How does a binder grip a surface where oily and aromatic side chains sit beside charges and exposed backbone? That is the problem posed by our target, a bacterial lysozyme inhibitor LprI-like N-terminal domain-containing protein. Our binder is a nanobody, with residues numbered sequentially along each chain rather than by an antibody scheme. All structures and binding outcomes here are computed predictions, not measurements.

Target sequence: MKTCLSLILLALSTSALANSACDKPKNDFDGLYCLNKVYSQADKDLNESYGELAKMLDANGRKQLKSSQLEWIRQRNADCSYSDSRGFFVNLDCATRTTIDRLQFINDRKRECKSAGCMNSKLQ

Starting nanobody: QLQLVESGGGLVQAGGSLRLSCTASGSYDMMGWFRQGPGKEREFVAVILKIFGSIYYVDSVKGRFTISRDNAKNTLYLQMNSLKSEDTAVYYCAAATFEEEGAVYWGKGTRVTVSS

Modelled complex:
Amino acid sequence: MKTCLSLILLALSTSALANSACDKPKNDFDGLYCLNKVYSQADKDLNESYGELAKMLDANGRKQLKSSQLEWIRQRNADCSYSDSRGFFVNLDCATRTTIDRLQFINDRKRECKSAGCMNSKLQ
Amino acid sequence: QLQLVESGGGLVQAGGSLRLSCTASGSYDMMGWFRQGPGKEREFVAVILKIFGSIYYVDSVKGRFTISRDNAKNTLYLQMNSLKSEDTAVYYCAAATFEEEGAVYWGKGTRVTVSS
């Protein structure tokens, strides 16, 4: 049926629509579920890519990558979260965007390692 | 199957306090509270996410209600202070997992009545 072809084209758009669906939830719990799931996948992808990059680096490179990652975590928390007497609060949309940007940075460094070679000065 | 058992409901005078508990039989990615007042739709109250341990409240309970958890007991708490007659409802524990998209597990509910 032509809907299969339309679904394929809309599937590329439905990745964007799934993100849009998190903007119009039926209630706050469903909205947080959607955002939490999106963030959790981005976080998993980042951790996997970070681990792959670390395996490509020498000991000094791994030390620099770790330092850079810890600083990135501090900045993400500063930008996307706050706390008060009632608890710790995170803007999951902010955290997801920042995590996807960091994943891109890690992936760029992996591509360099596979081509021209790893450059430890670029890990910051 | 994930099971949720609530407790702690009862009758309390306005301005008083109650603490609700909900014990889960297994793991979850998010767990929280809804309530349904007389003649009203079920509404979100508060949730804790497994990720970060981050917390969210509906505006009407901010500053009065505190959600917390005891991971060793797999138990979620809702401390309700400065209770108002509007807080009268059946309170439901709810949980969700990423493994079963779209499914929300519900407790049977615990009744809270706030008298003037």

In the starting model, the nanobody covers a helical face bearing target F29, L32, Y33, N36 and K37, and runs alongside a strand bearing target F88, F89 and V90. Every mutation is in the nanobody. Each mutant is made from the current lead, initially the starting design, and is carried forward only if predicted binding improves.

## E101Y

How is E101Y expected to bind relative to the starting design?

Result: Likely far worse. Binder E101 forms a salt bridge with target K37. Tyrosine removes the charge and adds a bulky ring, but the mutant cannot be placed reliably on the target, so we cannot tell which change matters.

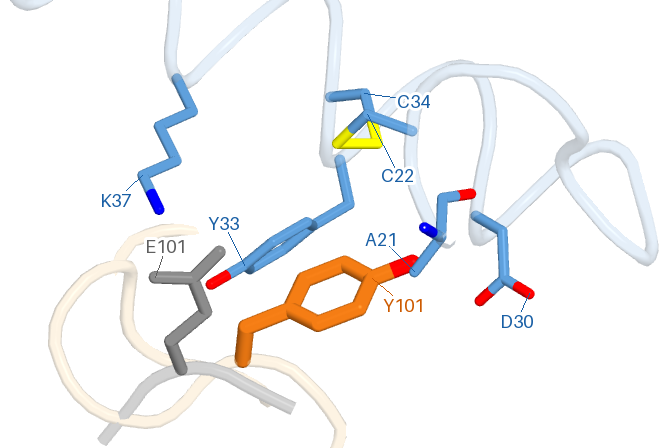
E101Y near target D30, Y33 and K37, with the old side chain gray, the new one orange and target residues blue. Only one of the repeated predictions is pictured each time, with dashes for its possible hydrogen bonds; the discussion ignores those that don't recur across predictions.

## A96L

Is A96L likely to harm binding?

Result: Yes, severe harm is predicted. The methyl group of binder A96 rests against target F29 and Y33. With leucine, no dependable complex emerges, suggesting that there is little spare room beneath those rings.

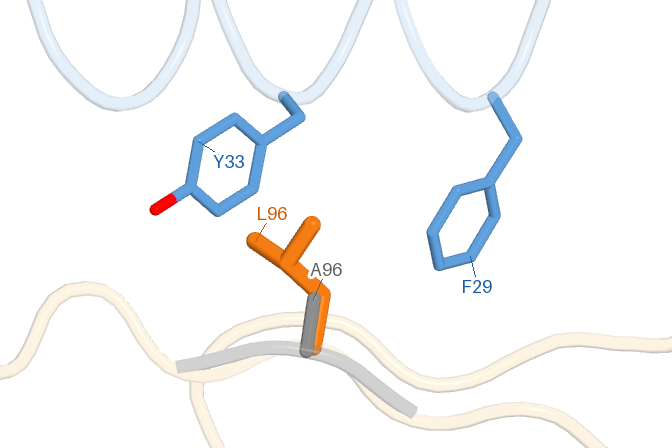
A96L laid onto the earlier design's pose, beside target F29 and Y33.

## E101P and A103V

Do E101P and A103V together leave binding unchanged?

Result: No, predicted binding falls sharply. Proline cannot keep the salt bridge to target K37, while valine enlarges a residue that had no consistent target contact. The docking becomes uncertain, and this pair alone cannot tell us which mutation is responsible.

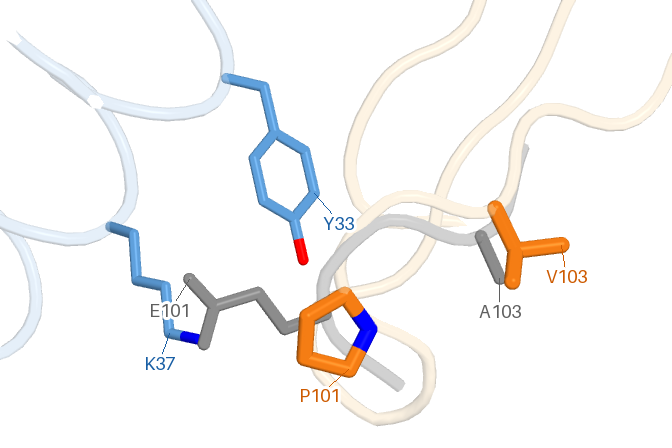
E101P and A103V, shown with target Y33 and K37.

## I51V and F98L

What should we expect from I51V with F98L?

Result: A large predicted improvement, making this the current lead. The shorter V51 still meets target Y39. L98 keeps the old ring's contacts with target Y33, N36 and K37, gives up target S40, and adds a hydrogen bond from its backbone to that tyrosine.

Elsewhere, binder F52 reaches target L92, and binder S54 hydrogen-bonds to the backbone of target V90. Smaller hydrophobic side chains may let the loops settle closer, though neither mutation can be credited alone.

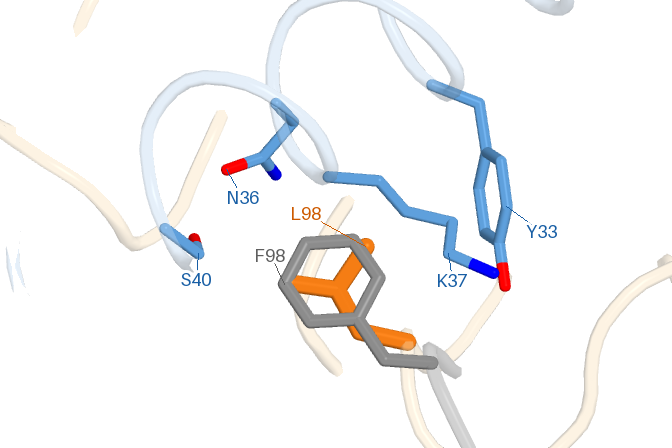
F98L beside target Y33, N36, K37 and S40.

## E101P

Is E101P by itself likely to harm the current lead?

Result: No, it is likely neutral. Glutamate lies against target K37 and pairs with its charge, whereas proline only grazes target Y33 and K37. The salt bridge thus seems dispensable here. This casts suspicion on A103V in the earlier pair, although the lead has changed since then.

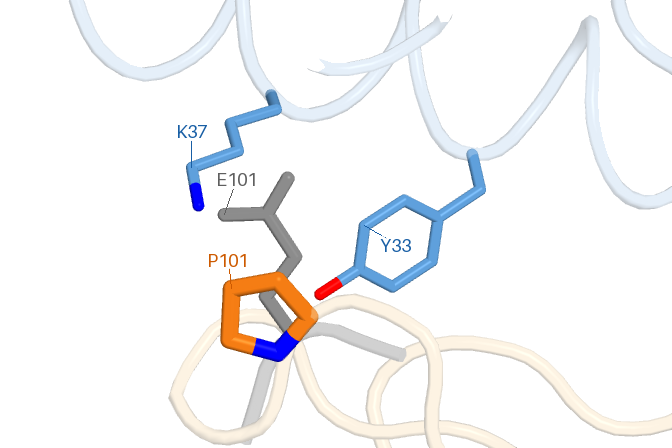
E101P near target Y33 and K37.

## G32L and V104L

Does binding stay the same with G32L and V104L?

Result: No, it is predicted to weaken. Both leucines contact target F29, which binder V104 already met and binder G32 only brushed. Binder F44 and V47 lose that ring, and binder F34 loses target N27, despite new contacts with target L32 and Y33. The added bulk may displace neighbours from an already filled pocket.

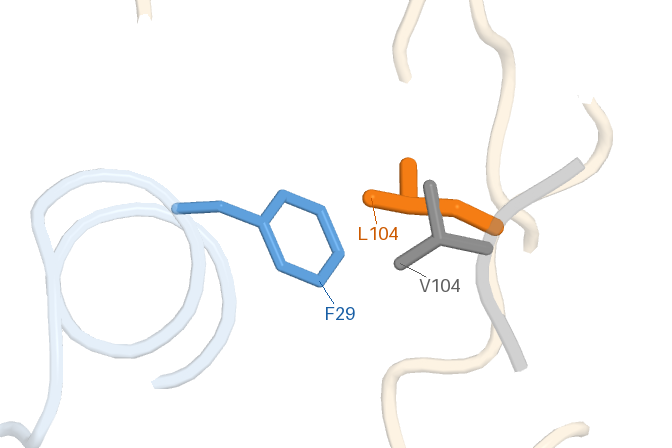
V104L beside target F29.

## S54D and E101D

How should S54D with E101D compare with the current lead?

Result: Binding is likely much impaired. Binder S54 hydrogen-bonds to the backbone of target V90, and binder E101 pairs with target K37. The mutant has no trustworthy bound arrangement. A charge beside the strand may be costly to bury, but that cannot be separated from shortening the acid at 101.

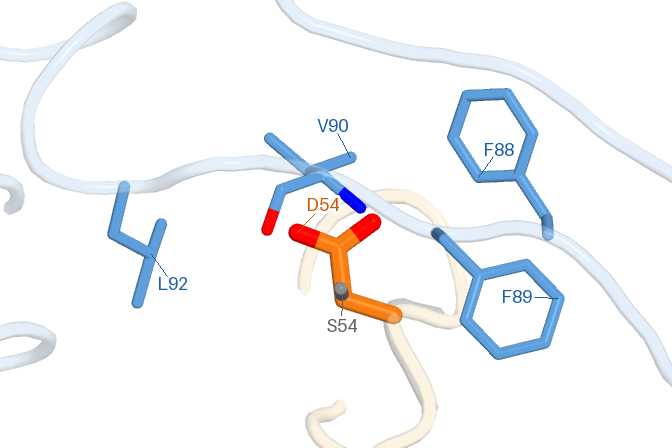
S54D laid onto the earlier design's pose, with target F88, F89, V90 and L92.

## S54N

Is S54N likely to hurt binding?

Result: No, the prediction is about level, and the lead keeps serine. Asparagine retains the hydrogen bond to the backbone of target V90 and leans on target F89. However, binder I55 loses its strand contacts and binder Y56 its strand hydrogen bond. This neutral polar replacement appears tolerated, with no net benefit.

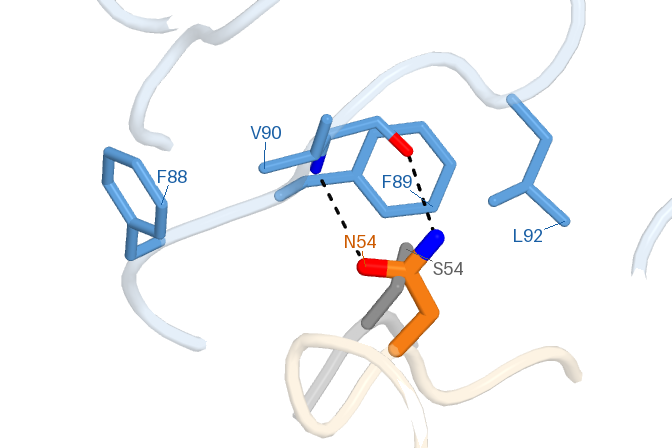
S54N beside target F88, F89, V90 and L92.

## G32V and S54K

Do G32V and S54K leave binding as it is?

Result: No, computed binding drops steeply. Valine adds bulk where glycine skims target F29, and lysine puts a long, charged chain where serine bonds to target V90. Either could crowd the interface, but the modelled complex is too uncertain to say.

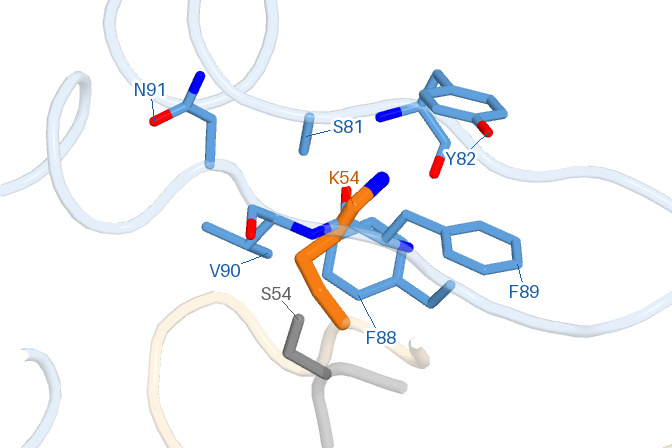
S54K laid onto the earlier design's pose, near target Y82, F88, F89 and V90.

## M30S and V104W

What is the expected outcome of M30S with V104W?

Result: Binding is likely far weaker. Binder M30 spans target F29, L32 and Y33, while binder V104 also meets target F29. No reliable placement is found for the mutant. Serine may leave a hydrophobic gap, tryptophan may be too large, or both.

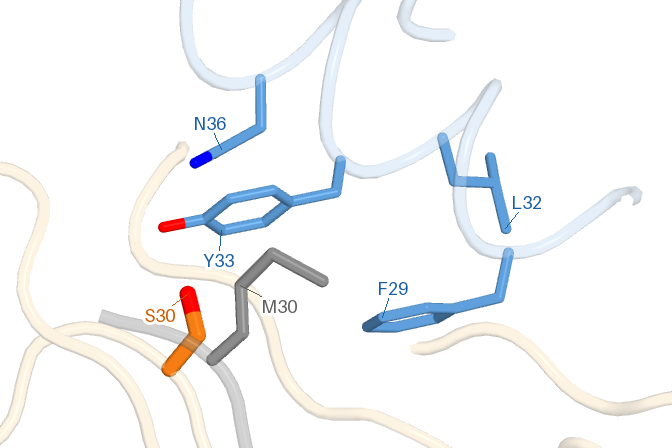
M30S with target F29, L32, Y33 and N36.

## D29Y and I55M

Are D29Y and I55M likely to be harmful?

Result: Yes, the predicted loss is large. Binder D29 hardly reaches target N36, whereas tyrosine lies against target Y33, N36 and K37 and hydrogen-bonds to the latter two. M55 keeps the backbone bond to target F88 while shifting from target F89 to G87. Binder L98 loses target N36, but the contacts do not readily explain such a drop: adding them need not improve a design.

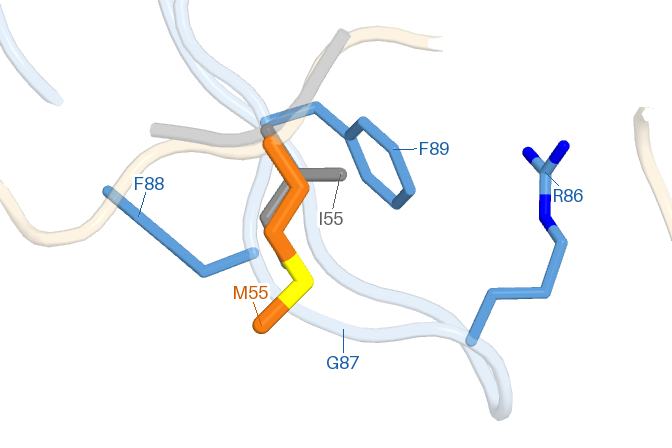
I55M beside target R86, G87, F88 and F89.

## L98D

Does L98D leave binding unchanged?

Result: No, modelled binding goes far down. Aspartate gains a salt bridge with target K37 but gives up leucine's packing against target Y33, N36 and K37, along with the backbone hydrogen bond. An ion pair, competing with water, apparently cannot replace that nonpolar cover.

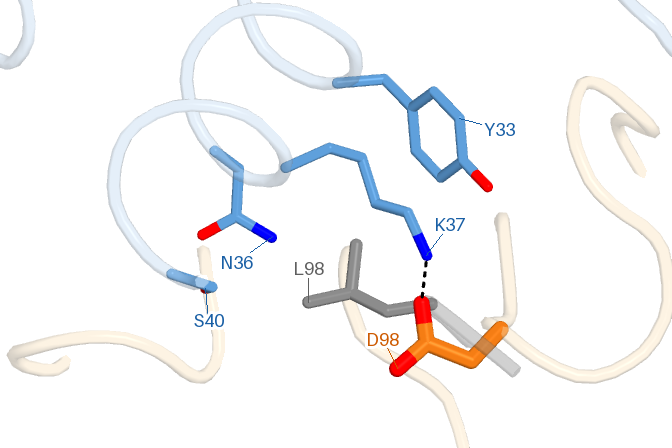
L98D beside target Y33, N36, K37 and S40.

## L49V

How is L49V expected to fare against the current lead?

Result: Likely far worse. Valine still touches target N36, as leucine did. Although binder Y56 gains a hydrogen bond to the backbone of target L92, binder S54, I55 and Y57 lose contacts with target V90, F88 and F89, respectively. Leucine's longer reach may keep this stretch aligned with the target strand.

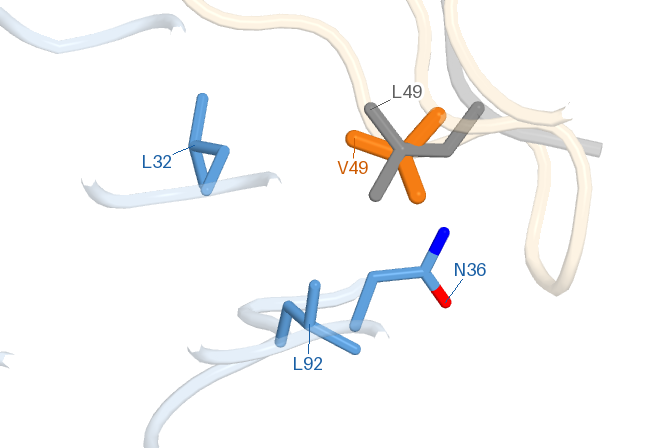
L49V with target L32, N36 and L92.

## I55V

Is I55V likely to damage binding?

Result: No, it is likely beneficial, and this mutant becomes the current lead. Valine preserves the backbone-to-backbone hydrogen bond with target F88 and rests on target G87 instead of F89. Binder Y57 gains target R86, while binder S54 loses its hydrogen bond. The smaller side chain may seat better along the strand. Contact with target G87 is no guarantee, since methionine made it too.

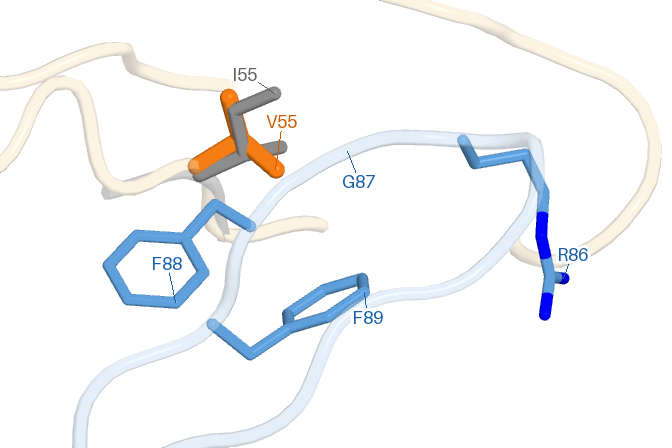
I55V beside target R86, G87, F88 and F89.

## M30I and E101N

Does binding hold steady with M30I and E101N?

Result: No, it is predicted to fall greatly. Isoleucine branches close to the backbone where flexible methionine lay across target F29, L32 and Y33, and asparagine removes the charge facing target K37. No convincing complex forms in the model. The earlier tolerance of E101P points toward M30I, without isolating it.

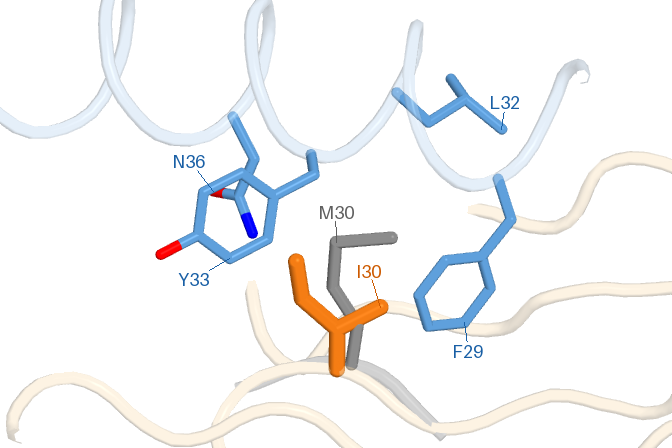
M30I laid onto the earlier design's pose, with target F29, L32, Y33 and N36.

## E99Y

What binding outcome should we expect from E99Y?

Result: Likely comparable, so the lead keeps glutamate. Either side chain makes only glancing contact with target Y33, though binder E101 stops packing against target K37 in the mutant. Position 99 probably lies too far toward the rim for this swap to matter.

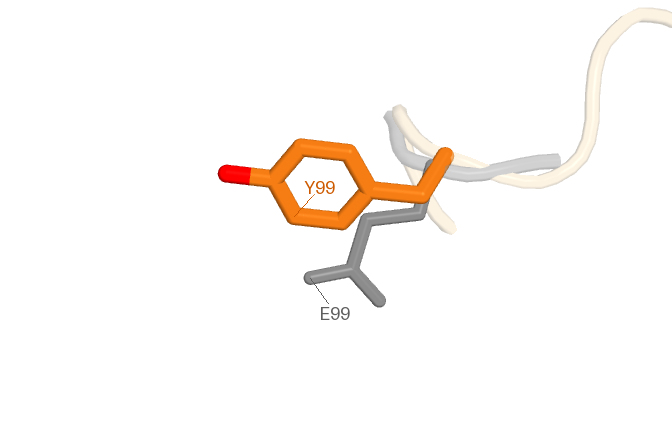
E99Y, with no target residue close enough to be drawn.

## Y56G

Is Y56G likely to impair binding?

Result: Yes, heavily, according to the prediction. Binder Y56 lies on target L32 and hydrogen-bonds to the backbone of target V90, linking helix and strand. Glycine scarcely reaches target D28 and L32. Binder F44 and L49 gain contacts, but binder F52, S54 and V55 each lose one along the strand, suggesting that tyrosine braces its neighbours.

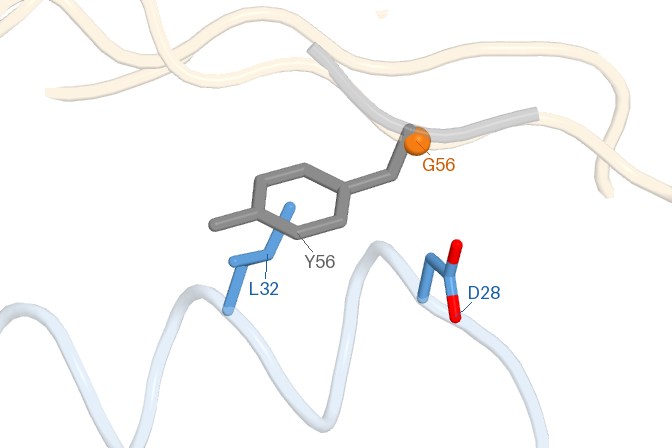
Y56G near target D28 and L32, with the old binder laid onto the new pose.

## M30N and A96L

Do M30N and A96L leave binding unchanged?

Result: No, expected binding declines sharply. Both original residues touch target F29 and Y33, and the mutant's placement is unresolved. A96L alone was already very damaging in the starting model, so we cannot tell what the polar asparagine adds.

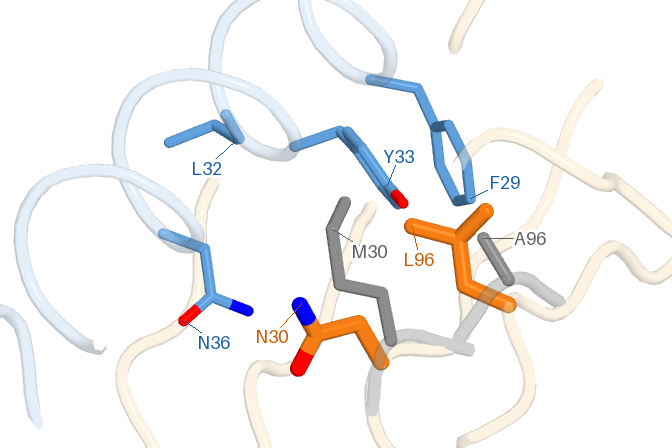
M30N and A96L laid onto the earlier design's pose, with target F29, L32, Y33 and N36.

## What does this target want?

The best design carries I51V, I55V and F98L, and is predicted to bind far better than the start, with a confidently modelled interface.

Final nanobody: QLQLVESGGGLVQAGGSLRLSCTASGSYDMMGWFRQGPGKEREFVAVILKVFGSVYYVDSVKGRFTISRDNAKNTLYLQMNSLKSEDTAVYYCAAATLEEEGAVYWGKGTRVTVSS

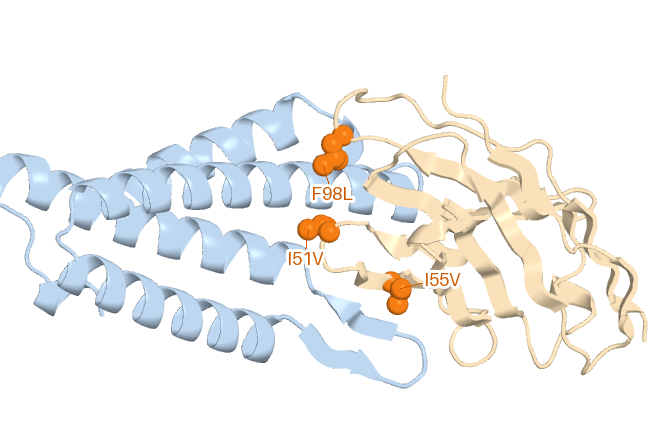
The final complex, with the target pale blue, the binder pale orange and the side chains changed by I51V, I55V and F98L as orange spheres.

On the helical face, the predictions favor a closely fitted hydrophobic pocket around target F29, built from binder M30, F34, F44, V47, A96 and V104. Position 96 does best small, and methionine is the safest choice at 30, although it was only changed in pairs. Leucine suits 98, covering target Y33, N36 and K37 while the backbones of binder T97 and L98 hydrogen-bond to that tyrosine.

Toward the strand, they favor compact valines at binder 51 and 55, aromatic F52, Y56 and Y57, a supporting leucine at 49, and a small, neutral polar residue at 54. This arrangement keeps hydrogen bonds to the backbones of target F88 and V90. Binder 99 tolerates tyrosine, and 101 can do without its salt bridge, though only proline proved neutral there.

The predictions discourage extra bulk around target F29, shortening binder 49 or 56, trading the packing at 98 for a charge and, less certainly, placing a charge at 54.